Nanobody design against a Burkholderiaceae DUF1493 protein

The starting design was a 118-residue nanobody that sat against a mostly loop-lined face of its target, a DUF1493 domain-containing protein from Burkholderiaceae, using CDR2, CDR3 and part of its framework. All structures and binding outcomes here came from a structure prediction model, and none was measured.

Target sequence: MDKLWPEVEAFVRKEAGVSARKLITPLTSLEDDLDITGDDAGEFMVRFFEHFRIEVGDYDFNRYFLTEGSGVALLFTMFSKKRRESLKRVPLTVGMLVNAVRLKRWDSSQIELLHDT

Starting nanobody: QVQLVEYGGGSVQAGGYLRLSCVASGSSLSLYQVGWYRQAPGKERELVASILSSGATAYADSVKGRFTISRDNAKNTVYLQMNSLKPEDTAVYYCAADTRRKDSDAYWGQGTQVTVSS

Predicted starting complex, target first:
């Protein structure tokens, strides 16, 4: 965690355009706090896996991010029961990214369980 | 706008303990996330512990089980309890706070020195 944190933090700041003056912590959520959604989330994760050479493993985009960031599609989902169920995505935090780098493989149960506090 | 001041630094022998305080003025910290950072001579500043407005916490691996971050909103203060101190913990400790929004800039204190002698 300690040696990997600066590398992952720097990656997140660069790829998400986050100011050097903003705090990023292991609890920072990619979607909720950094506005990484839709196609941007897909591209972010592809670059993340490539940069850190992480095996994709059981990574499932739909577990962590809302499907299609399209404004029209998003509006339709806001009026349905599916919208409520899809909004119960597991938050993907920067701490989970660090866990993935440490493991060199996306193993969702280990990544989500190993996140301290 | 919030202003942060750190208190509680000092010298202690290895195995000892210290409690740092981050006291805020100008605004309530209740809506802020707060982090404790440290910088040893010749090293980059590193995150030590963080606490969200919700009370959720996270720690650097090097301090897990030894340090505890907490908040007391009535006193507008965030604490860092440091137990089982090691010489490697010697650094200037800073608190920083922001509102978690992507465009939010952090406020920083001036820092307090912690020295752990063997």
């Amino acid at each position: 965690m300690d040696k990997l944190w600066p590398e992952v933090e720097a990656f997140v700041r660069k790829e998400a355009g986050v100011s050097a003056r903003k705090l990023i912590t292991p609890l920072t959520s990619l979607e909720d706090d950094l506005d990484i959604t839709g196609d941007d989330a897909g591209e972010f994760m592809v670059r993340f896996f490539e940069h850190f050479r992480i095996e994709v493993g059981d990574y499932d985009f739909n577990r962590y991010f809302l499907t299609e960031g399209s404004g029209v599609a998003l509006l339709f989902t806001m009026f349905s029961k599916k919208r409520r169920e899809s909004l119960k995505r597991v938050p993907l935090t920067v701490g989970m990214l660090v866990n993935a780098v440490r493991l060199k493989r996306w193993d969702s149960s280990q990544i989500e369980l190993l996140h301290d506090t | 706008q919030v202003q942060l001041v750190e208190y509680g630094g000092g010298s202690v022998q290895a195995g000892g303990y210290l409690r740092l305080s981050c006291v805020a003025s100008g605004s309530s910290l209740s809506l802020y996330q707060v982090g404790w950072y440290r910088q040893a001579p010749g090293k980059e500043r590193e995150l030590v512990a963080s606490i969200l407005s919700s009370g959720a916490t996270a720690y650097a691996d090097s301090v897990k089980g030894r340090f505890t971050i907490s908040r007391d909103n009535a006193k507008n203060t965030v604490y860092l309890q440091m137990n089982s101190l090691k010489p490697e913990d010697t650094a200037v400790y800073y608190c920083a706070a922001d509102t978690r929004r992507k465009d939010s800039d952090a406020y920083w204190g001036q820092g307090t020195q912690v020295t752990v002698s063997s």

Numbering runs sequentially along each chain, without an antibody scheme. The binder's Y37, A96, D98 and A106 surrounded target L23, while its L47, S50, L52 and A58 covered target W5 and T25 to L27. CDR3 formed salt bridges to target R21, K22 and D33, and binder D61 and S62 met the target's N-terminus. Each round mutated the template, meaning the best design so far, and was compared with it.

Round 1. Mutating L to G at position 52 and A to S at position 96 gave a predicted loss. Binder L52 had rested against target L27, and A96 against target L23. Glycine removes a side chain and serine adds polarity, so both hydrophobic contacts may have suffered. The model could not place the variant reliably, leaving its contacts unknown.

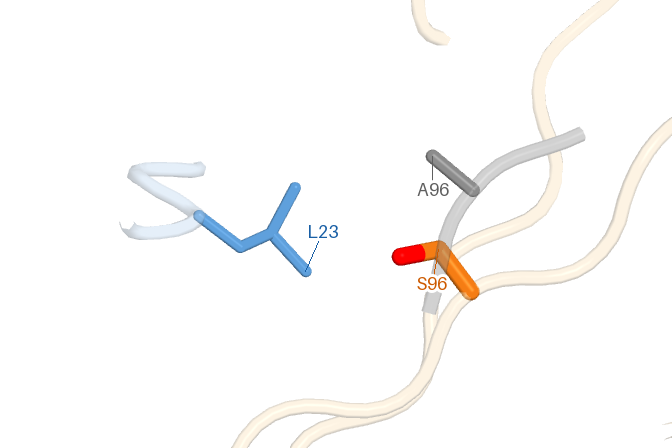
A to S at binder position 96 near target L23, with the old side chain in gray, the new one in orange and the target in blue. Here and below, any dashes link polar atoms that lie close in one sampled model; the text counts only contacts that most of the models share.

Round 2. With T to V at position 57, Y to R at position 59 and A to D at position 97, the design underperformed in silico. Binder T57 had only grazed target L27, D116 and T117, A97 had brushed target L23, and Y59 had no lasting partner. Such faint contacts do not explain why the binding mode became uncertain.

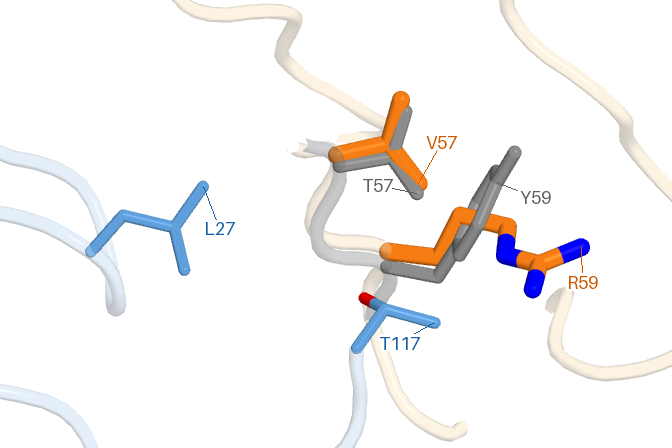
T to V at position 57 and Y to R at position 59, overlaid on the template's pose near target L27 and T117.

Round 3. Predicted affinity was lower after Y to K at position 59 and R to G at position 101. Binder R101 had hydrogen-bonded to target K22 through its backbone, while Y59 made no consistent contact. Glycine could keep that bond in principle, but its flexibility may have loosened CDR3. No dependable pose emerged.

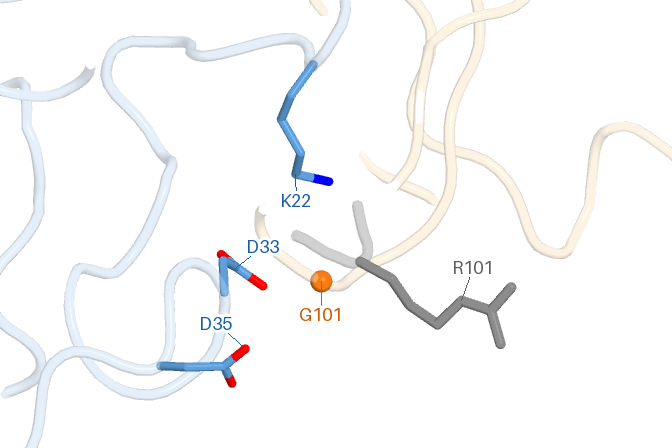
R to G at position 101, with target K22, D33 and D35.

Round 4. A to Y at position 97, D to N at position 98 and R to G at position 100 made the design less likely to bind, by the model. Binder D98 had formed a salt bridge with target K22, and R100 another with target D33, whereas A97 was peripheral. Removing both charges plausibly contributed to the unresolved pose.

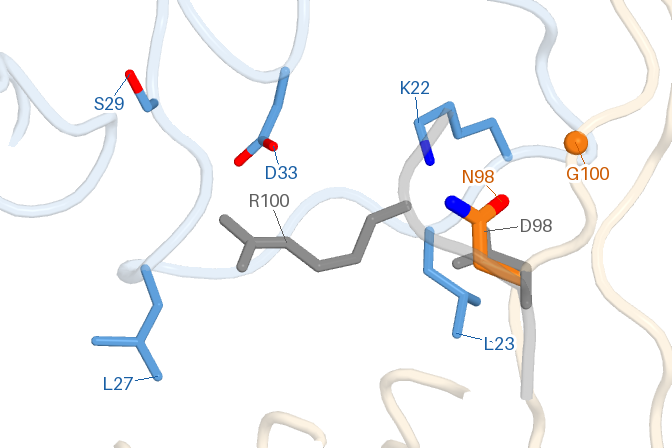
D to N at position 98 and R to G at position 100, overlaid on the template's pose near target K22, L23 and D33.

Round 5. The pairing of Q to K at position 33 with R to D at position 100 brought a predicted loss. Binder Q33 had lightly touched target K22, L23 and T25, and R100 had paired with target D33. The mutations probably set lysine near lysine and aspartate near aspartate, though the placement was too uncertain to confirm either repulsion.

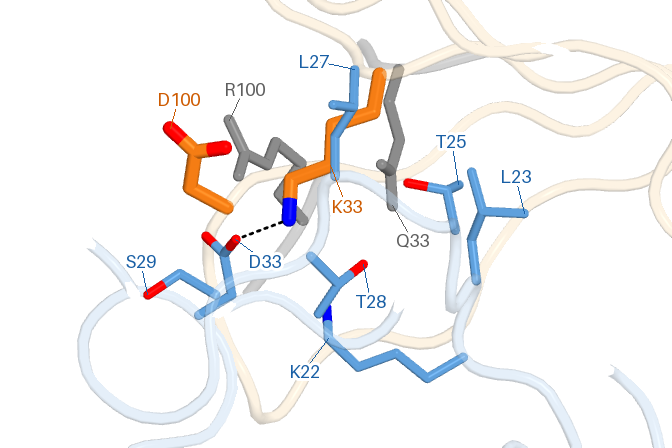
R to D at position 100 and Q to K at position 33, with target K22, L23, T25 and D33.

Round 6. A variant carrying S to T at position 28 and S to N at position 54 underperformed the template in silico. Neither binder serine had made lasting contact with the target, so the contacts offer no explanation for the model's failure to settle on a pose.

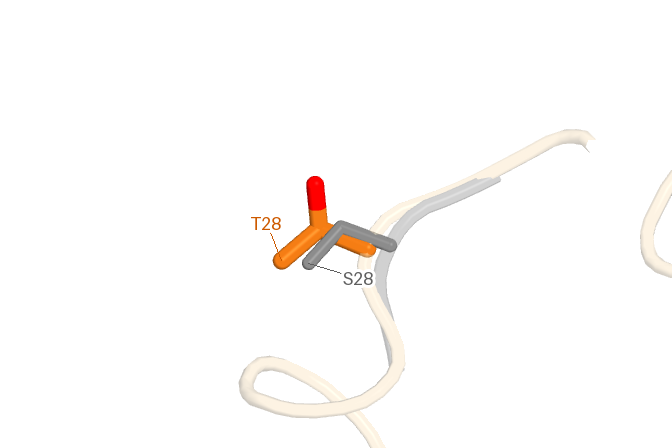
S to T at position 28, with no target residue close enough to draw.

Round 7. S to T at position 50, A to M at position 58 and D to N at position 98 lowered predicted affinity. Binder S50 had fitted against target T25, and A58 against target P26 and L27, where larger side chains may not fit. Asparagine also gave up the charge that paired with target K22. With the docking uncertain, these effects could not be separated.

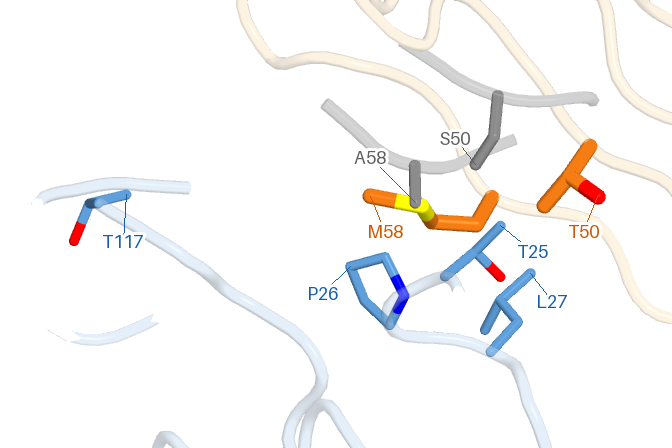
A to M at position 58 and S to T at position 50, with target T25, P26 and L27.

Round 8. The model rated binding less likely with L to Y at position 52 and A to S at position 97, and found no convincing pose. Binder L52 had leaned on target L27, and A97 had only skimmed target L23. Taken with the glycine of round 1, this hinted that position 52 suits a medium-sized aliphatic side chain.

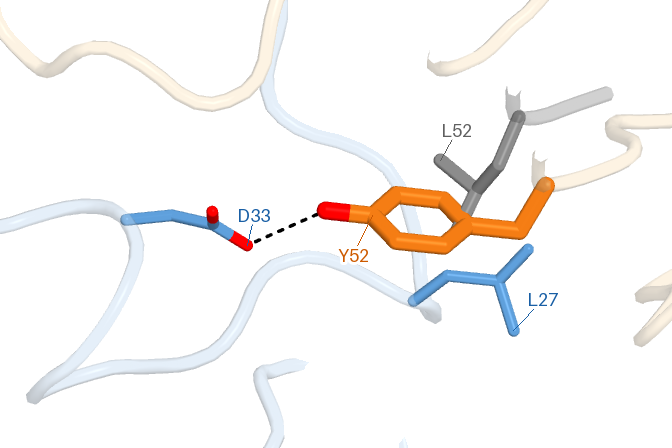
L to Y at position 52, with target L27 and D33.

Round 9. Y to V at position 59 and D to T at position 98 produced a predicted loss. Besides its salt bridge, binder D98 had touched target L23 and hydrogen-bonded to its backbone, a combination that neutral, branched threonine is unlikely to reproduce. Binder Y59 had no regular partner, but could still have mattered to the fold. The new contacts were undetermined.

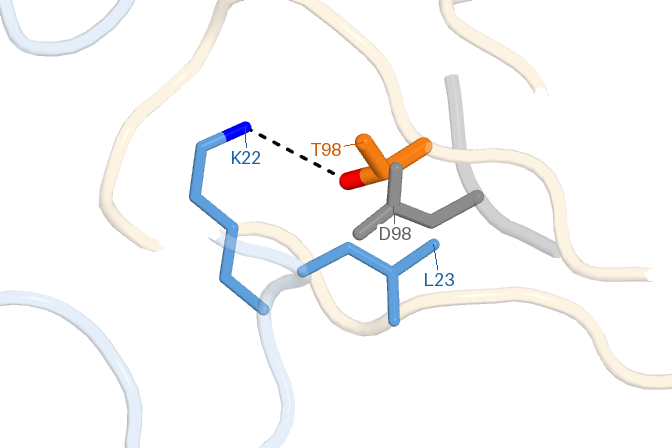
D to T at position 98, with target K22 and L23.

Round 10. After R to I at position 100 and D to N at position 105, predicted affinity fell. Binder R100 and D105 had formed salt bridges with target D33 and R21, respectively. Neither replacement is charged, and isoleucine is a poor neighbor for a carboxylate, which may be why the variant lacked a well-defined placement.

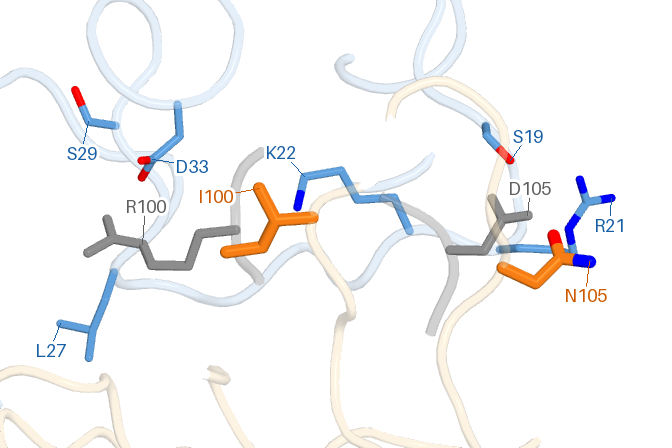
R to I at position 100 and D to N at position 105, overlaid on the template's pose near target R21, K22 and D33.

Round 11. Combining A to E at position 58, D to Y at position 98 and K to T at position 102 gave a design that underperformed in silico. Glutamate put a charge where binder A58 had met target P26 and L27, and tyrosine removed the partner of target K22. Threonine was probably too short to reach the backbone of target A16 as binder K102 had. The pose was unreliable.

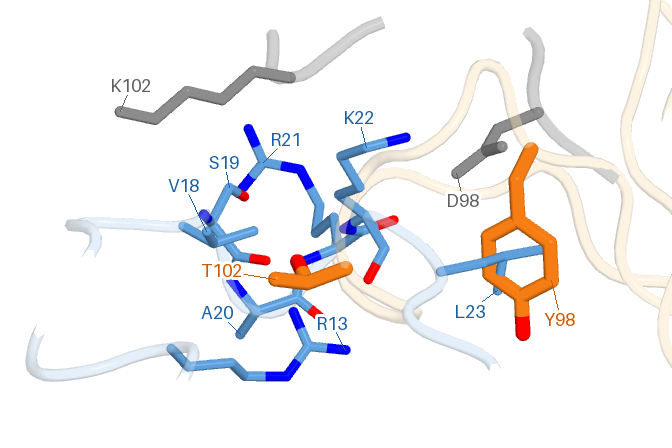
K to T at position 102 and D to Y at position 98, overlaid on the template's pose near target V18, K22 and L23.

Round 12. D to E at position 98 with R to Y at position 101 was less likely to bind, by the model. Glutamate kept the charge of binder D98, but its extra length may have misaligned the bonds to target K22 and L23. Tyrosine could equally have disturbed the backbone bond from binder position 101 to target K22. No clear pose was available to distinguish the two.

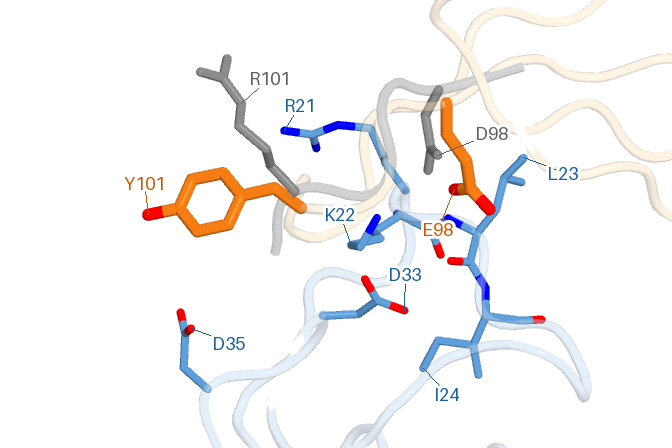
R to Y at position 101 and D to E at position 98, overlaid on the template's pose near target K22, L23 and D33.

Round 13. R to K at position 101 and D to E at position 105 gave a large predicted gain, and the variant became the template. Binder K101 kept the backbone bond to target K22, and E105 still lay against target R21, though without the salt bridge. Binder K102 gained a backbone-to-backbone hydrogen bond with target D33. The pair may have seated CDR3 better while preserving its charges, but neither mutation was tested alone.

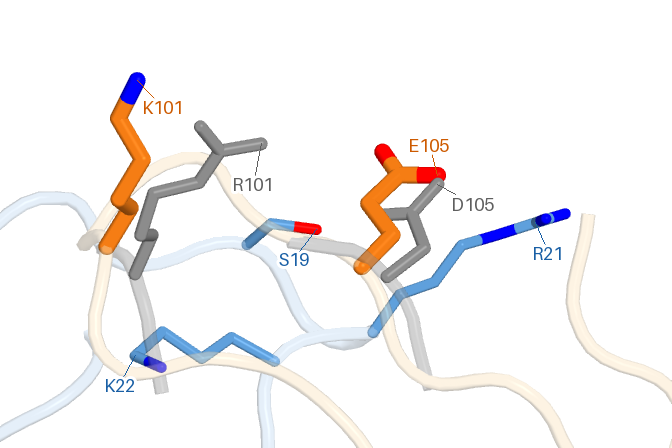
D to E at position 105 and R to K at position 101, with target S19, R21 and K22.

Round 14. Predicted affinity was far lower with A to I at position 96, D to V at position 98 and E to I at position 105. Binder A96 and D98 had flanked target L23, and E105 had adjoined target R21. The branched replacements may have crowded the leucine, and they removed acids beside target R21 and K22. The model no longer docked the nanobody convincingly.

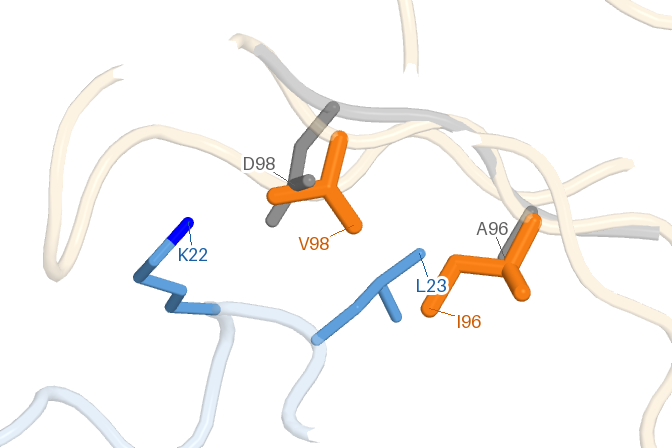
D to V at position 98 and A to I at position 96, overlaid on the template's pose near target K22 and L23.

Round 15. With D to E at position 98 and A to I at position 106, the design underperformed badly in silico, and its placement was uncertain. Binder A106 had touched target L23 and shared a backbone hydrogen bond with target R21. Both mutations added bulk around target L23, possibly pushing those backbones apart.

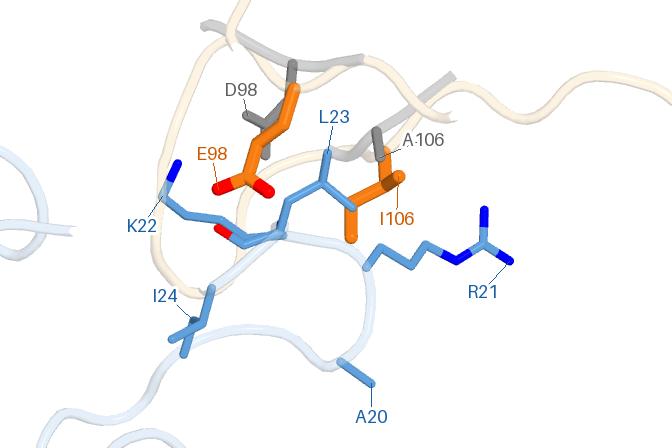
D to E at position 98 and A to I at position 106, overlaid on the template's pose near target R21, K22 and L23.

Round 16. A large predicted loss followed D to V at position 98 and K to V at position 102. Binder K102 had bonded to the backbones of target A16 and D33 and rested on target L34. Valine lacks lysine's reach, and at position 98 it can neither pair with target K22 nor offer a side-chain hydrogen bond. Either shortcoming could account for the ill-defined pose.

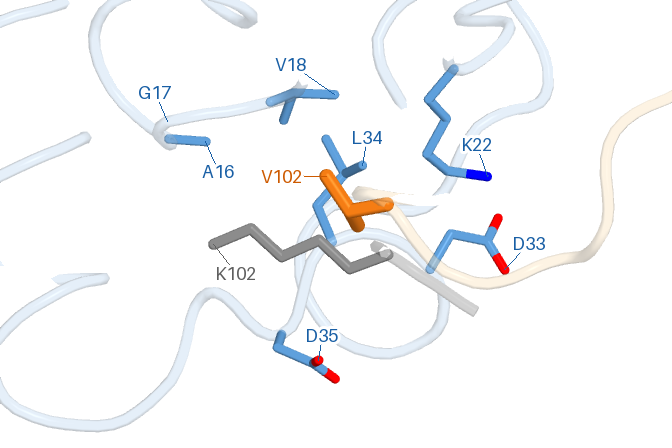
K to V at position 102, overlaid on the template's pose near target A16, D33 and L34.

Round 17. A to R at position 56 and K to R at position 102 raised predicted affinity, and both were carried forward. Binder A56 had only grazed target L27, whereas R56 formed a salt bridge with target D116. Binder R102 retained the lysine's contacts, added hydrogen bonds to the backbones of target G17 and L34, and touched target D35. Arginine's broad guanidinium group can donate to several carbonyls at once, which probably suited this site, although position 56 may share the credit.

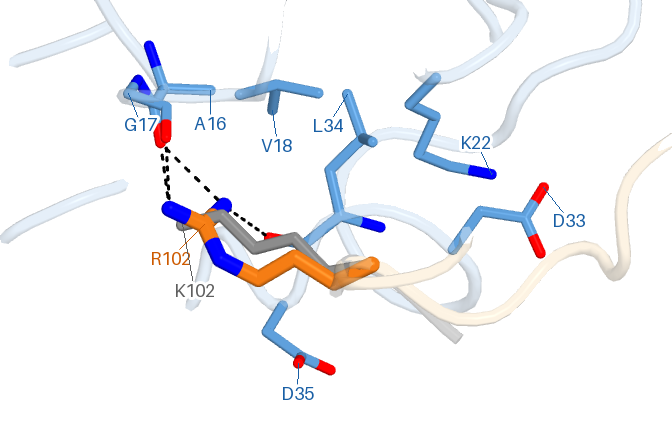
K to R at position 102, with target A16, G17, D33, L34 and D35.

Round 18. The variant with Q to V at position 33, S to G at position 53 and T to R at position 99 outperformed the template in silico and replaced it. In the preceding template, binder Q33 had bonded to the backbone of target L23, and the backbone of T99 to target K22. Binder V33 only brushed target L23 and T25, while G53 and R99 had no stable contacts.

Elsewhere, binder R102 gained contact with target V18, and S104 and E105 hydrogen-bonded to target K22 and S19, respectively. Binder R56 lost its salt bridge, and R100 and R102 lost bonds to the backbones of target L27 and G17. The benefit may therefore have been indirect, through a repositioned CDR3.

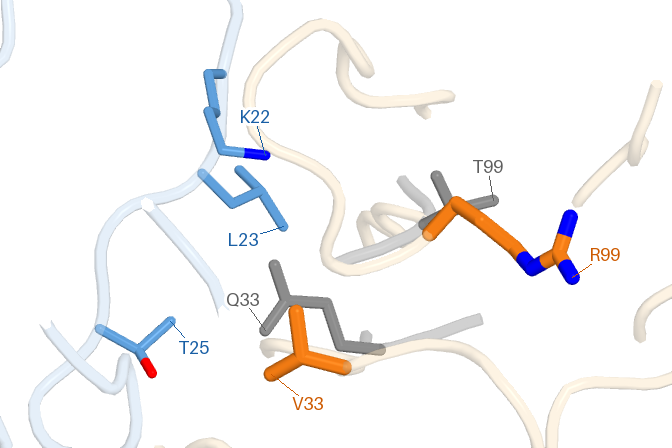
Q to V at position 33 and T to R at position 99, with target K22, L23 and T25.

Round 19. A to L at position 58, A to V at position 96 and R to Y at position 102 made binding far less likely, by the model. The binder's alanines had fitted against target P26, L27 and L23, perhaps with little room to spare. Tyrosine could hardly reproduce the bonds from binder R102 to the backbones of target A16 and L34. The pose could not be established.

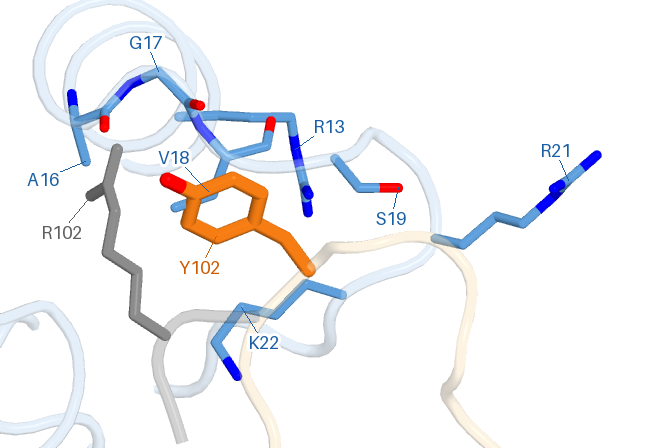
R to Y at position 102, overlaid on the template's pose near target A16, G17 and V18.

The best design overall was that of round 18. It carried V33, G53, R56, R99, K101, R102 and E105, had a confidently modelled interface, and far outperformed the start in silico.

Final nanobody: QVQLVEYGGGSVQAGGYLRLSCVASGSSLSLYVVGWYRQAPGKERELVASILGSGRTAYADSVKGRFTISRDNAKNTVYLQMNSLKPEDTAVYYCAADRRKRDSEAYWGQGTQVTVSS

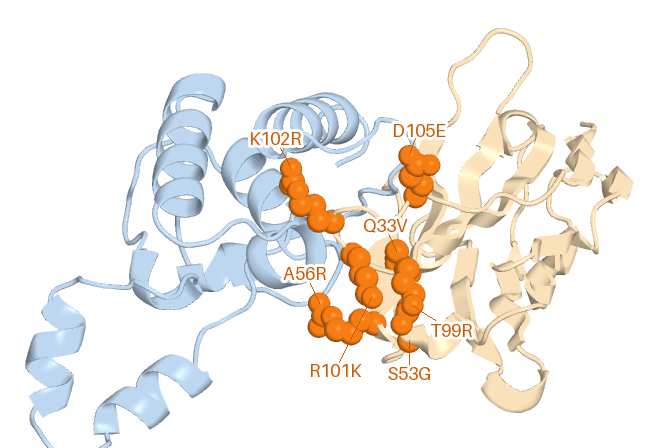
The final complex, with the target in pale blue, the binder in pale orange and side chains that differ from the start as orange spheres.

Since mutations always came in groups, the preferences at single positions are inferences. The predictions favored a close fit around target L23, from binder Y37, W108 and the small A96 and A106. Over target W5 and T25 to L27, they favored keeping binder L47, S50, L52 and A58. Binder D61 and S62, never mutated, held the target's D2 and R102 region.

In CDR3, the model favored aspartate at position 98 for target K22 and L23, and arginine at position 100 for target D33. It also favored a long, basic hydrogen-bond donor at position 102, preferably arginine, for the backbones of target A16 and L34, and lysine at 101 together with glutamate at 105 along target S19 to K22. Judging by the predicted losses, the mutations to avoid are those that replace D98, even with glutamate, remove the charges at positions 100, 101, 102 or 105, or enlarge the alanines at 58, 96 and 106.